A leucine at the very end of the target chain marks this site on a TetR family transcriptional regulator from Actinomycetes, where an acidic tail lies beside a helical surface. All structures here are modeled, and all binding outcomes are predictions drawn from them, not measurements.

Target sequence: MSPPARISSALVTLVAGTRRTLERVAAINDMVRAAAATNPEIRELWPDQADPRYTVIATAAKSLTEKPGARPTIPVEEAADILYGILSPELFLVLTRDRAWPPAKWEQWACDTLSSQLLIDDGL

Starting nanobody, numbered sequentially along the chain like the target: QVQLVESGGALVQPGGSLRLSCAASGFDDYPPVMRWYRQAPGKEREWVAGMRLFSGRTSYEDSVKGRFTISRDDARNTVYLQMNSLKPEDTAVYYCNVEKIEEYWGQGTQVTVSS

This is the structural model for those sequences.
Amino acid sequence: MSPPARISSALVTLVAGTRRTLERVAAINDMVRAAAATNPEIRELWPDQADPRYTVIATAAKSLTEKPGARPTIPVEEAADILYGILSPELFLVLTRDRAWPPAKWEQWACDTLSSQLLIDDGL
Amino acid sequence: QVQLVESGGALVQPGGSLRLSCAASGFDDYPPVMRWYRQAPGKEREWVAGMRLFSGRTSYEDSVKGRFTISRDDARNTVYLQMNSLKPEDTAVYYCNVEKIEEYWGQGTQVTVSS
Repeated sequence: MSPPARISSALVTLVAGTRRTLERVAAINDMVRAAAATNPEIRELWPDQADPRYTVIATAAKSLTEKPGARPTIPVEEAADILYGILSPELFLVLTRDRAWPPAKWEQWACDTLSSQLLIDDGL
Repeated sequence: QVQLVESGGALVQPGGSLRLSCAASGFDDYPPVMRWYRQAPGKEREWVAGMRLFSGRTSYEDSVKGRFTISRDDARNTVYLQMNSLKPEDTAVYYCNVEKIEEYWGQGTQVTVSS
């Protein structure tokens, strides 16, 4: 019997925490990125700084890929990229703001999609 | 306030069929996964089947593939386990499991396959 509860729980926890953060800050992130695209002073702050979101995501990816139940064929860097993209503020806003998904629906979709990509047997 | 309620367990003859239900209530958000486990007398609880509730994707333990089918009610958080071609070795208490941040378990429903 695989221990799906441990790796599934870790992924569920990551997505739930990400949802809480994104509900607070995703619109602000979107405004800052838009401003940086047209304003050199803001661009200096945004594109040249360390990416703390990627740092957190890469740490989570390493932890997840080391657990029993992780798909062995996915390199940790690719897992990090998949997490980074799917859990992005931009995609969150596309779905919850532009397509009017309740944030709970985004959370369930993200768990499902990431489990399919990163876990043996879809984390079932 | 979270509750999982299994129902449908019964005594049935070998070769028979039975449908179990698991109704989930009291969650603020949709749970991502619902699973069935079973525990036979003197044995450890074992995973039987699971479903991802967003996509409907399913998976089954090898000994039940082709005989058991998990499905859901589109309108609510209710999951079913259709059990066909039942065998005496399927005798067990069947448990519903939901995982979100925490695990939740129902109280179980007894299935007995006997002549």

That leucine, Leu124, initially rests against the binder's Trp47, Arg52 and Ser59. The binder's CDR2 loop spans the tail and the helix bearing target Asp112, CDR1 meets target Arg19 and Gln108, and CDR3 lies along the target's first helix.

Carrying F54Y and R57Q, the binder is predicted to bind worse than the start, which remains the working design. In CDR2, Phe54 lies against target Lys105, Gln108, Trp109 and Asp112, while Arg57 forms a salt bridge with target Asp122. The variant cannot be placed reliably, and either the added hydroxyl or the lost charge could be responsible.

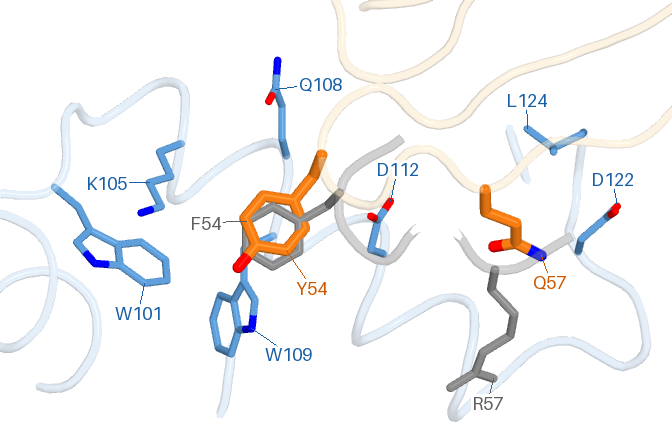
F54Y and R57Q, with old side chains gray, new ones orange, and target residues including Trp109, Asp112 and Asp122 blue. The close-ups each come from a single predicted structure, whose polar contacts are dashed; the text goes by what most predictions agree on, which may be fewer bonds.

Benchmarked against the working design, the variant with Y30K and R35W ranks far lower for predicted binding. CDR1 gives up a ring that contacts target Gln108 and an arginine that hydrogen-bonds to the backbone of target Gly123 and Leu124. No dependable model shows what the replacements do.

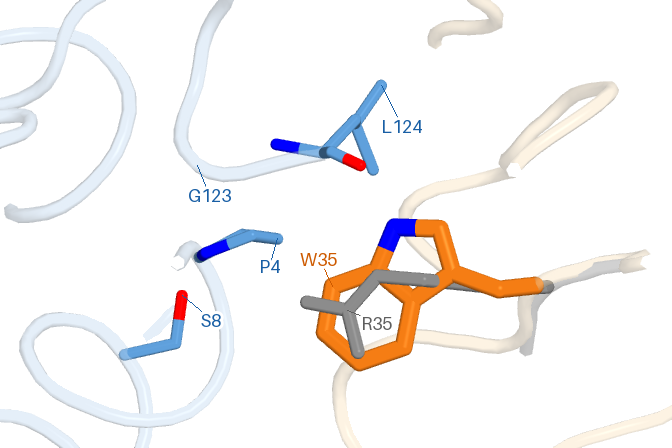
R35W laid onto the earlier pose, near target Gly123 and Leu124.

With M51F and F54Q, predicted binding weakens sharply. Binder Met51 only grazes target Leu124, whereas Phe54 covers a broad helical patch. Losing that ring is a plausible cause, but so is crowding at position 51, and the variant's placement is uncertain.

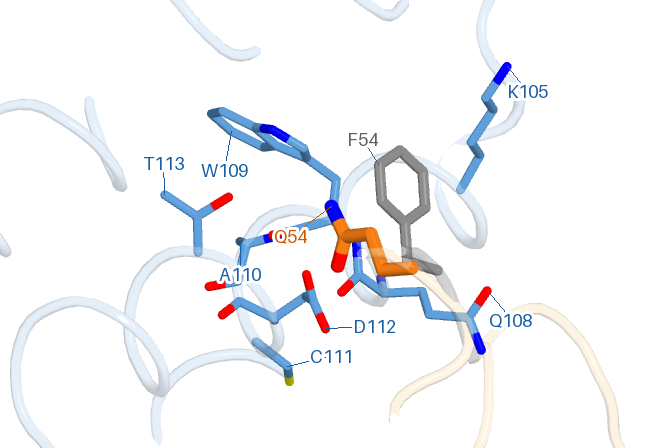
F54Q laid onto the earlier pose, near target Lys105, Gln108, Trp109 and Asp112.

Carrying P31K and R35N, the binder is expected to bind far worse, again without a trustworthy pose. Binder Pro31 makes only light contact with target Gln108, and asparagine may be too short to reach the tail as Arg35 does. Both trials replacing Arg35 fare badly, though neither isolates it.

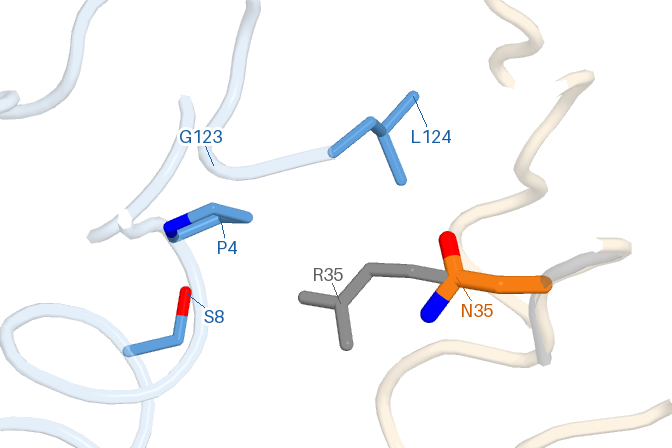
R35N laid onto the earlier pose, near target Ser8, Gly123 and Leu124.

The P32S variant ranks higher for predicted binding and becomes the working design. The CDR1 proline skims target Val12, Gln108 and Cys111; serine skims only Val12. Elsewhere, binder Lys100 and Ile101 gain contact with Val12 and Lys100 pairs with target Glu107, while some contacts with target Leu124 go. Removing proline's backbone constraint may let the neighboring loops settle better.

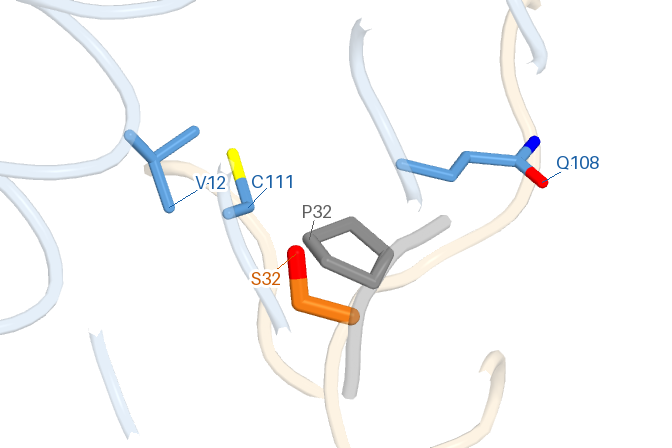
P32S beside target Val12, Gln108 and Cys111.

With T58V and E102Q, modeled binding weakens, and both are set aside. Binder position 58 stays at the fringe of target Leu124, and position 102 loses a faint contact with target Arg6. The cost may be indirect, since binder Arg52 loses its hydrogen bond to target Ser115 and binder Ile101 leaves target Val12.

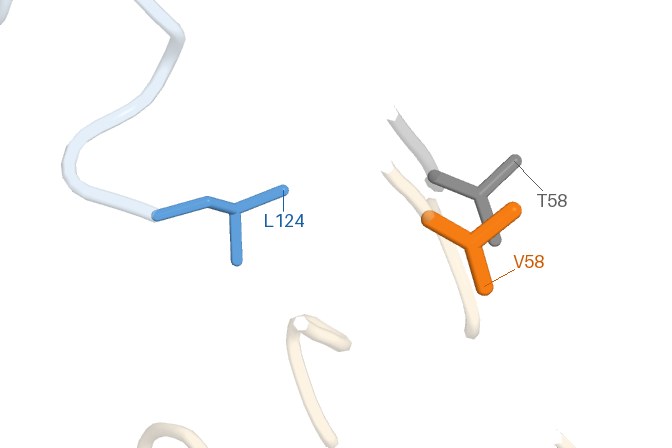
T58V beside target Leu124.

Carrying E99Q and K100G, the binder is predicted to bind better, and both CDR3 changes are kept. Position 99 trades a salt bridge with target Arg6 and a hydrogen bond to Ser8 for contact with Ala5, including a bond to its backbone. Glycine gives up the lysine's packing against target Val12 and its pairing with Glu107. These contacts do not readily explain the gain, and neither change can be credited alone.

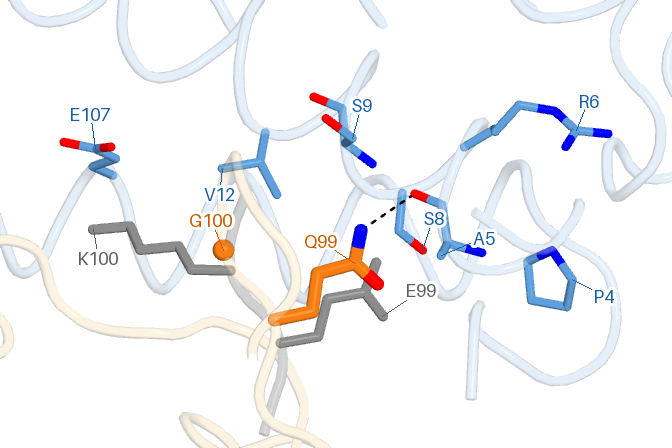
E99Q and K100G among target Ala5, Arg6, Ser8, Val12 and Glu107.

Against this working design, the variant with F54A and T58S ranks far lower for computed binding. Alanine keeps just a trace of contact with target Gln108, while position 58 remains marginal. The binder shifts and its Arg35 loses contacts with the tail. The missing ring is the likelier cause, though it is not tested alone.

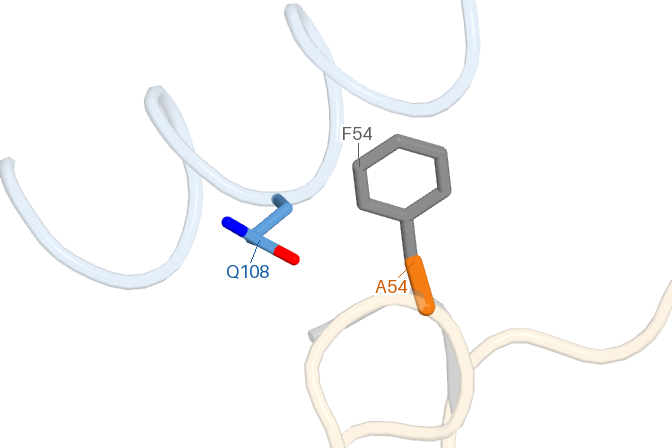
F54A near target Gln108, with the old binder laid onto the new pose.

With Q99E and E103D, predicted binding weakens. Glu99 regains target Arg6 and Ser8, and Asp103 pairs with Arg6 where Glu103 lay against target Met1. Meanwhile binder Ile101 loses its backbone bond to target Ser9 and its contact with Val12. New salt bridges may not repay the cost of stripping water from charges and disturbing the loop.

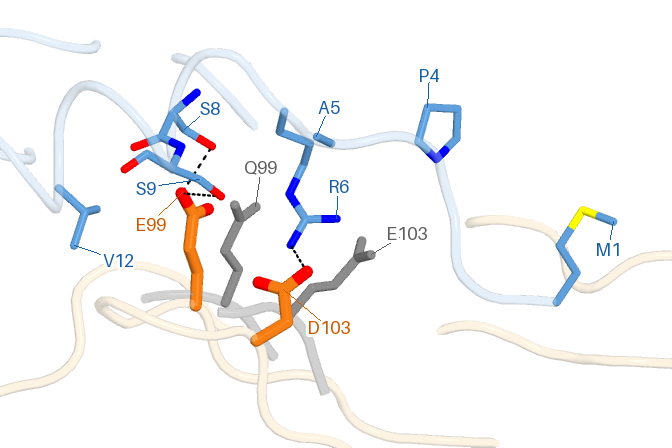
Q99E and E103D near target Met1, Arg6, Ser8 and Ser9.

Carrying R57K, the binder is expected to bind like the working design, so arginine stays. Arg57 by now bridges to both target Asp112 and Asp122, while lysine reaches only Asp122. A positive charge near the acidic tail seems to suffice.

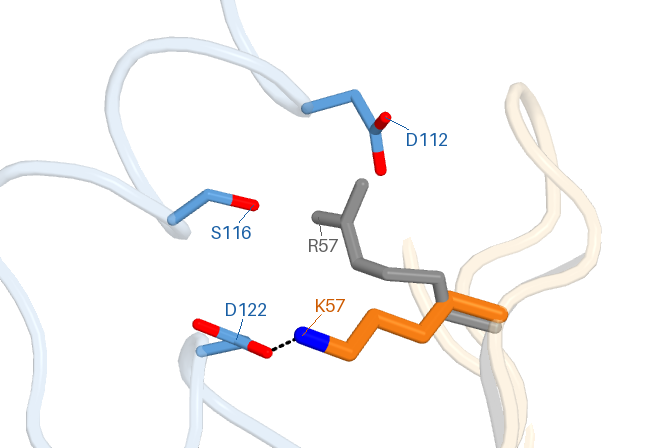
R57K near target Asp112, Ser116 and Asp122.

The variant with Y30F and S55Y ranks far lower for predicted binding. Phe30 keeps the contact with target Gln108 and adds a backbone hydrogen bond, but Tyr55 loses serine's bond to target Asp112 and hardly engages the helix. This suggests that a large ring suits position 55 poorly, although Y30F may contribute.

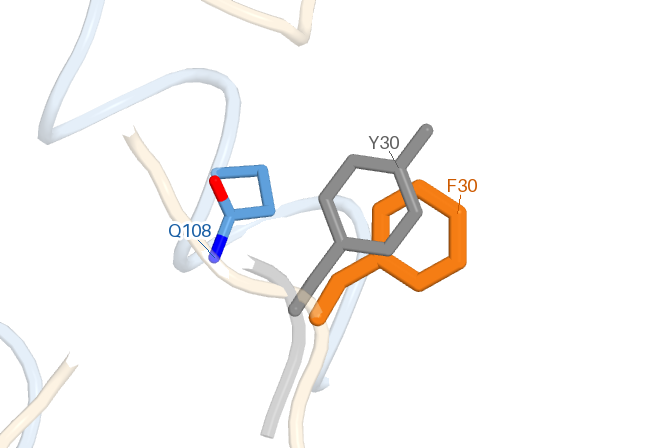
Y30F beside target Gln108.

With F54I, computed binding holds steady, and phenylalanine is retained. In a shifted pose, isoleucine keeps target Lys105 and Gln108, adds Ala104, and leaves Trp109 and Asp112. A sizable nonpolar side chain apparently serves here without being aromatic.

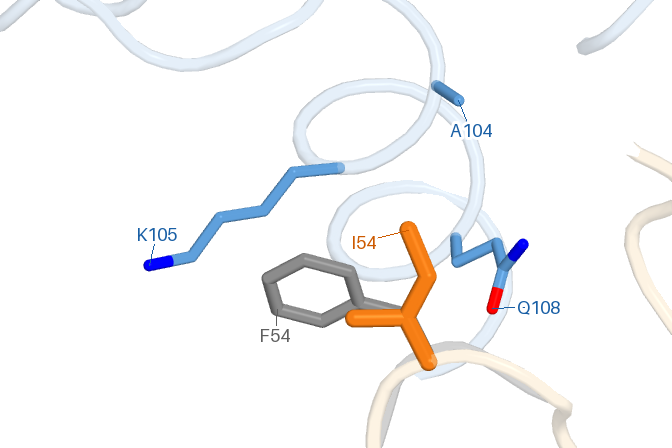
F54I near target Ala104, Lys105 and Gln108, with the old binder laid onto the new pose.

Carrying E103F, the binder is predicted to bind worse. The ring extends glutamate's contact with target Met1 to Ala5 and Ser9, but binder Gln99 and Ile101 lose their hydrogen bonds to those same residues. It may be displacing its CDR3 neighbors.

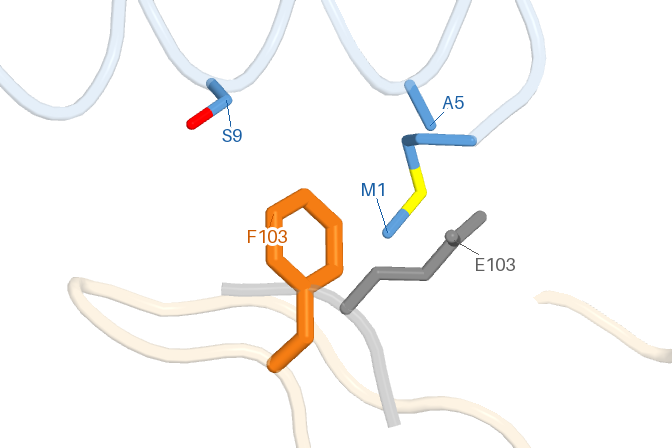
E103F beside target Met1, Ala5 and Ser9.

Benchmarked against the working design, the G50L variant ranks far lower for modeled binding. Glycine sits at the edge of target Leu124, whereas leucine only brushes Ser8, Asp122 and Gly123. The pose moves, binder Arg35 loses its tail contacts, and binder Arg52 loses its salt bridge with target Asp112. Glycine probably leaves room that the tail needs.

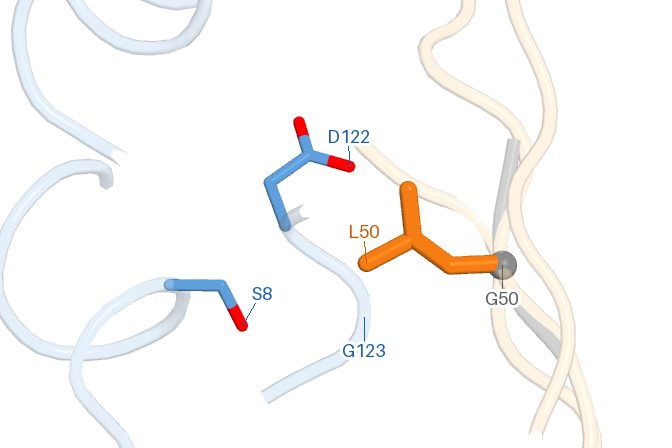
G50L near target Ser8, Asp122 and Gly123, with the old binder laid onto the new pose.

With V33L, predicted binding is about the same, and valine stays. Either CDR1 side chain rests against target Leu124, so this hydrophobic contact seems to tolerate an extra carbon without profiting from it.

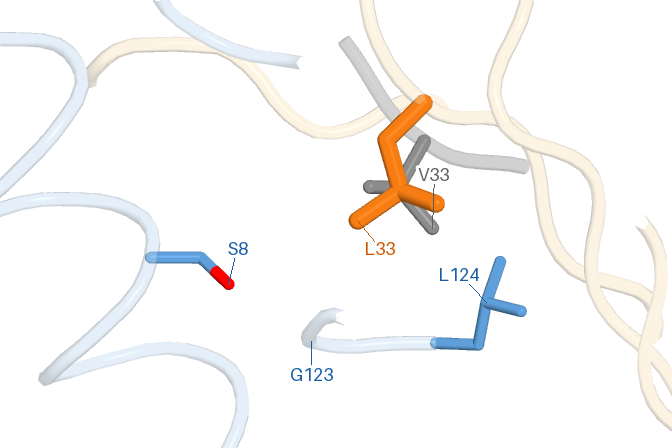
V33L near target Ser8, Gly123 and Leu124.

Carrying Q99V, the binder is expected to match the working design, which keeps glutamine. Valine cannot make the side-chain hydrogen bond to the backbone of target Ala5, but it fits against Ala5, Ser8 and Ser9. That bond therefore looks replaceable by packing.

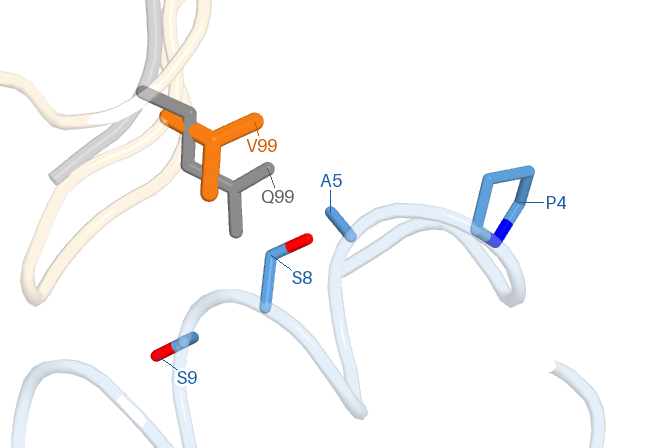
Q99V near target Ala5, Ser8 and Ser9.

The R52Y variant ranks higher for predicted binding and is adopted. Tyrosine lies against target Asp112, Ser115 and Leu124 as arginine did, without the salt bridge to Asp112 or the bond to the backbone of Asp122. The pose shifts: binder Asp29 pairs with target Arg19 and binder Ser32 settles against target Val12 and Cys111, while binder Gln99 leaves target Ala5. A rigid ring may fill this partly nonpolar space better and help seat CDR1.

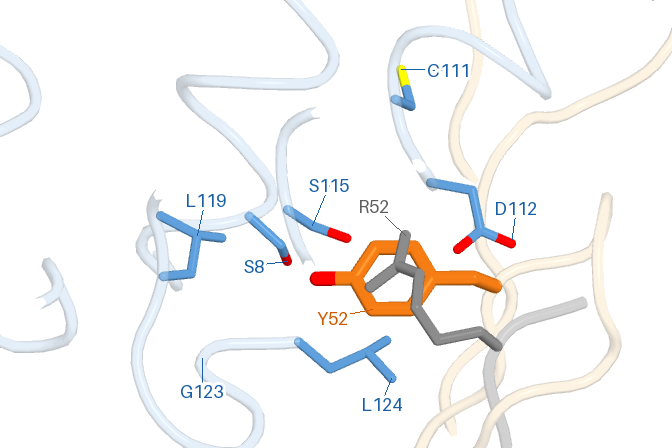
R52Y among target Cys111, Asp112, Ser115 and Leu124.

The best design overall combines P32S, R52Y, E99Q and K100G. It is predicted to bind far better than the start, and its interface is modeled with confidence.

Final sequence: QVQLVESGGALVQPGGSLRLSCAASGFDDYPSVMRWYRQAPGKEREWVAGMYLFSGRTSYEDSVKGRFTISRDDARNTVYLQMNSLKPEDTAVYYCNVQGIEEYWGQGTQVTVSS

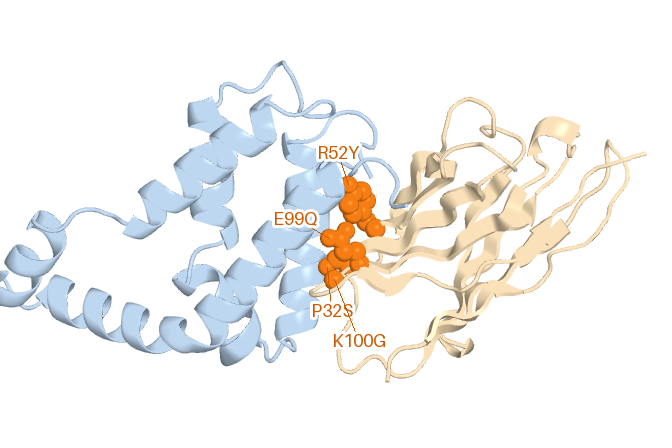
The final complex, with the target pale blue, the binder pale orange and the changed side chains as orange spheres.

The predictions favor a binder that surrounds target Leu124 while covering the helix that carries Asp112. Binder Val33, Arg35, Trp47, Tyr52 and Ser59 meet the leucine, with an aliphatic side chain suiting position 33, tyrosine preferred over arginine at 52, and glycine apparently leaving space at 50. Along the helix, they favor a large nonpolar residue at binder position 54, probably a small hydrogen-bond donor at 55, and a positive charge at 57 near the target's aspartates. Facing target Val12, serine does better than proline at 32, and CDR3 does well with glutamine or valine at 99 alongside Gly100.

The models argue against bulk at binder position 50 and phenylalanine at 103. On the less certain evidence of paired changes, they also discourage replacing Arg35, making position 54 small or polar, and enlarging Ser55. Salt bridges alone are a poor guide on this target, since predicted binding can improve as they are removed and weaken as they are added.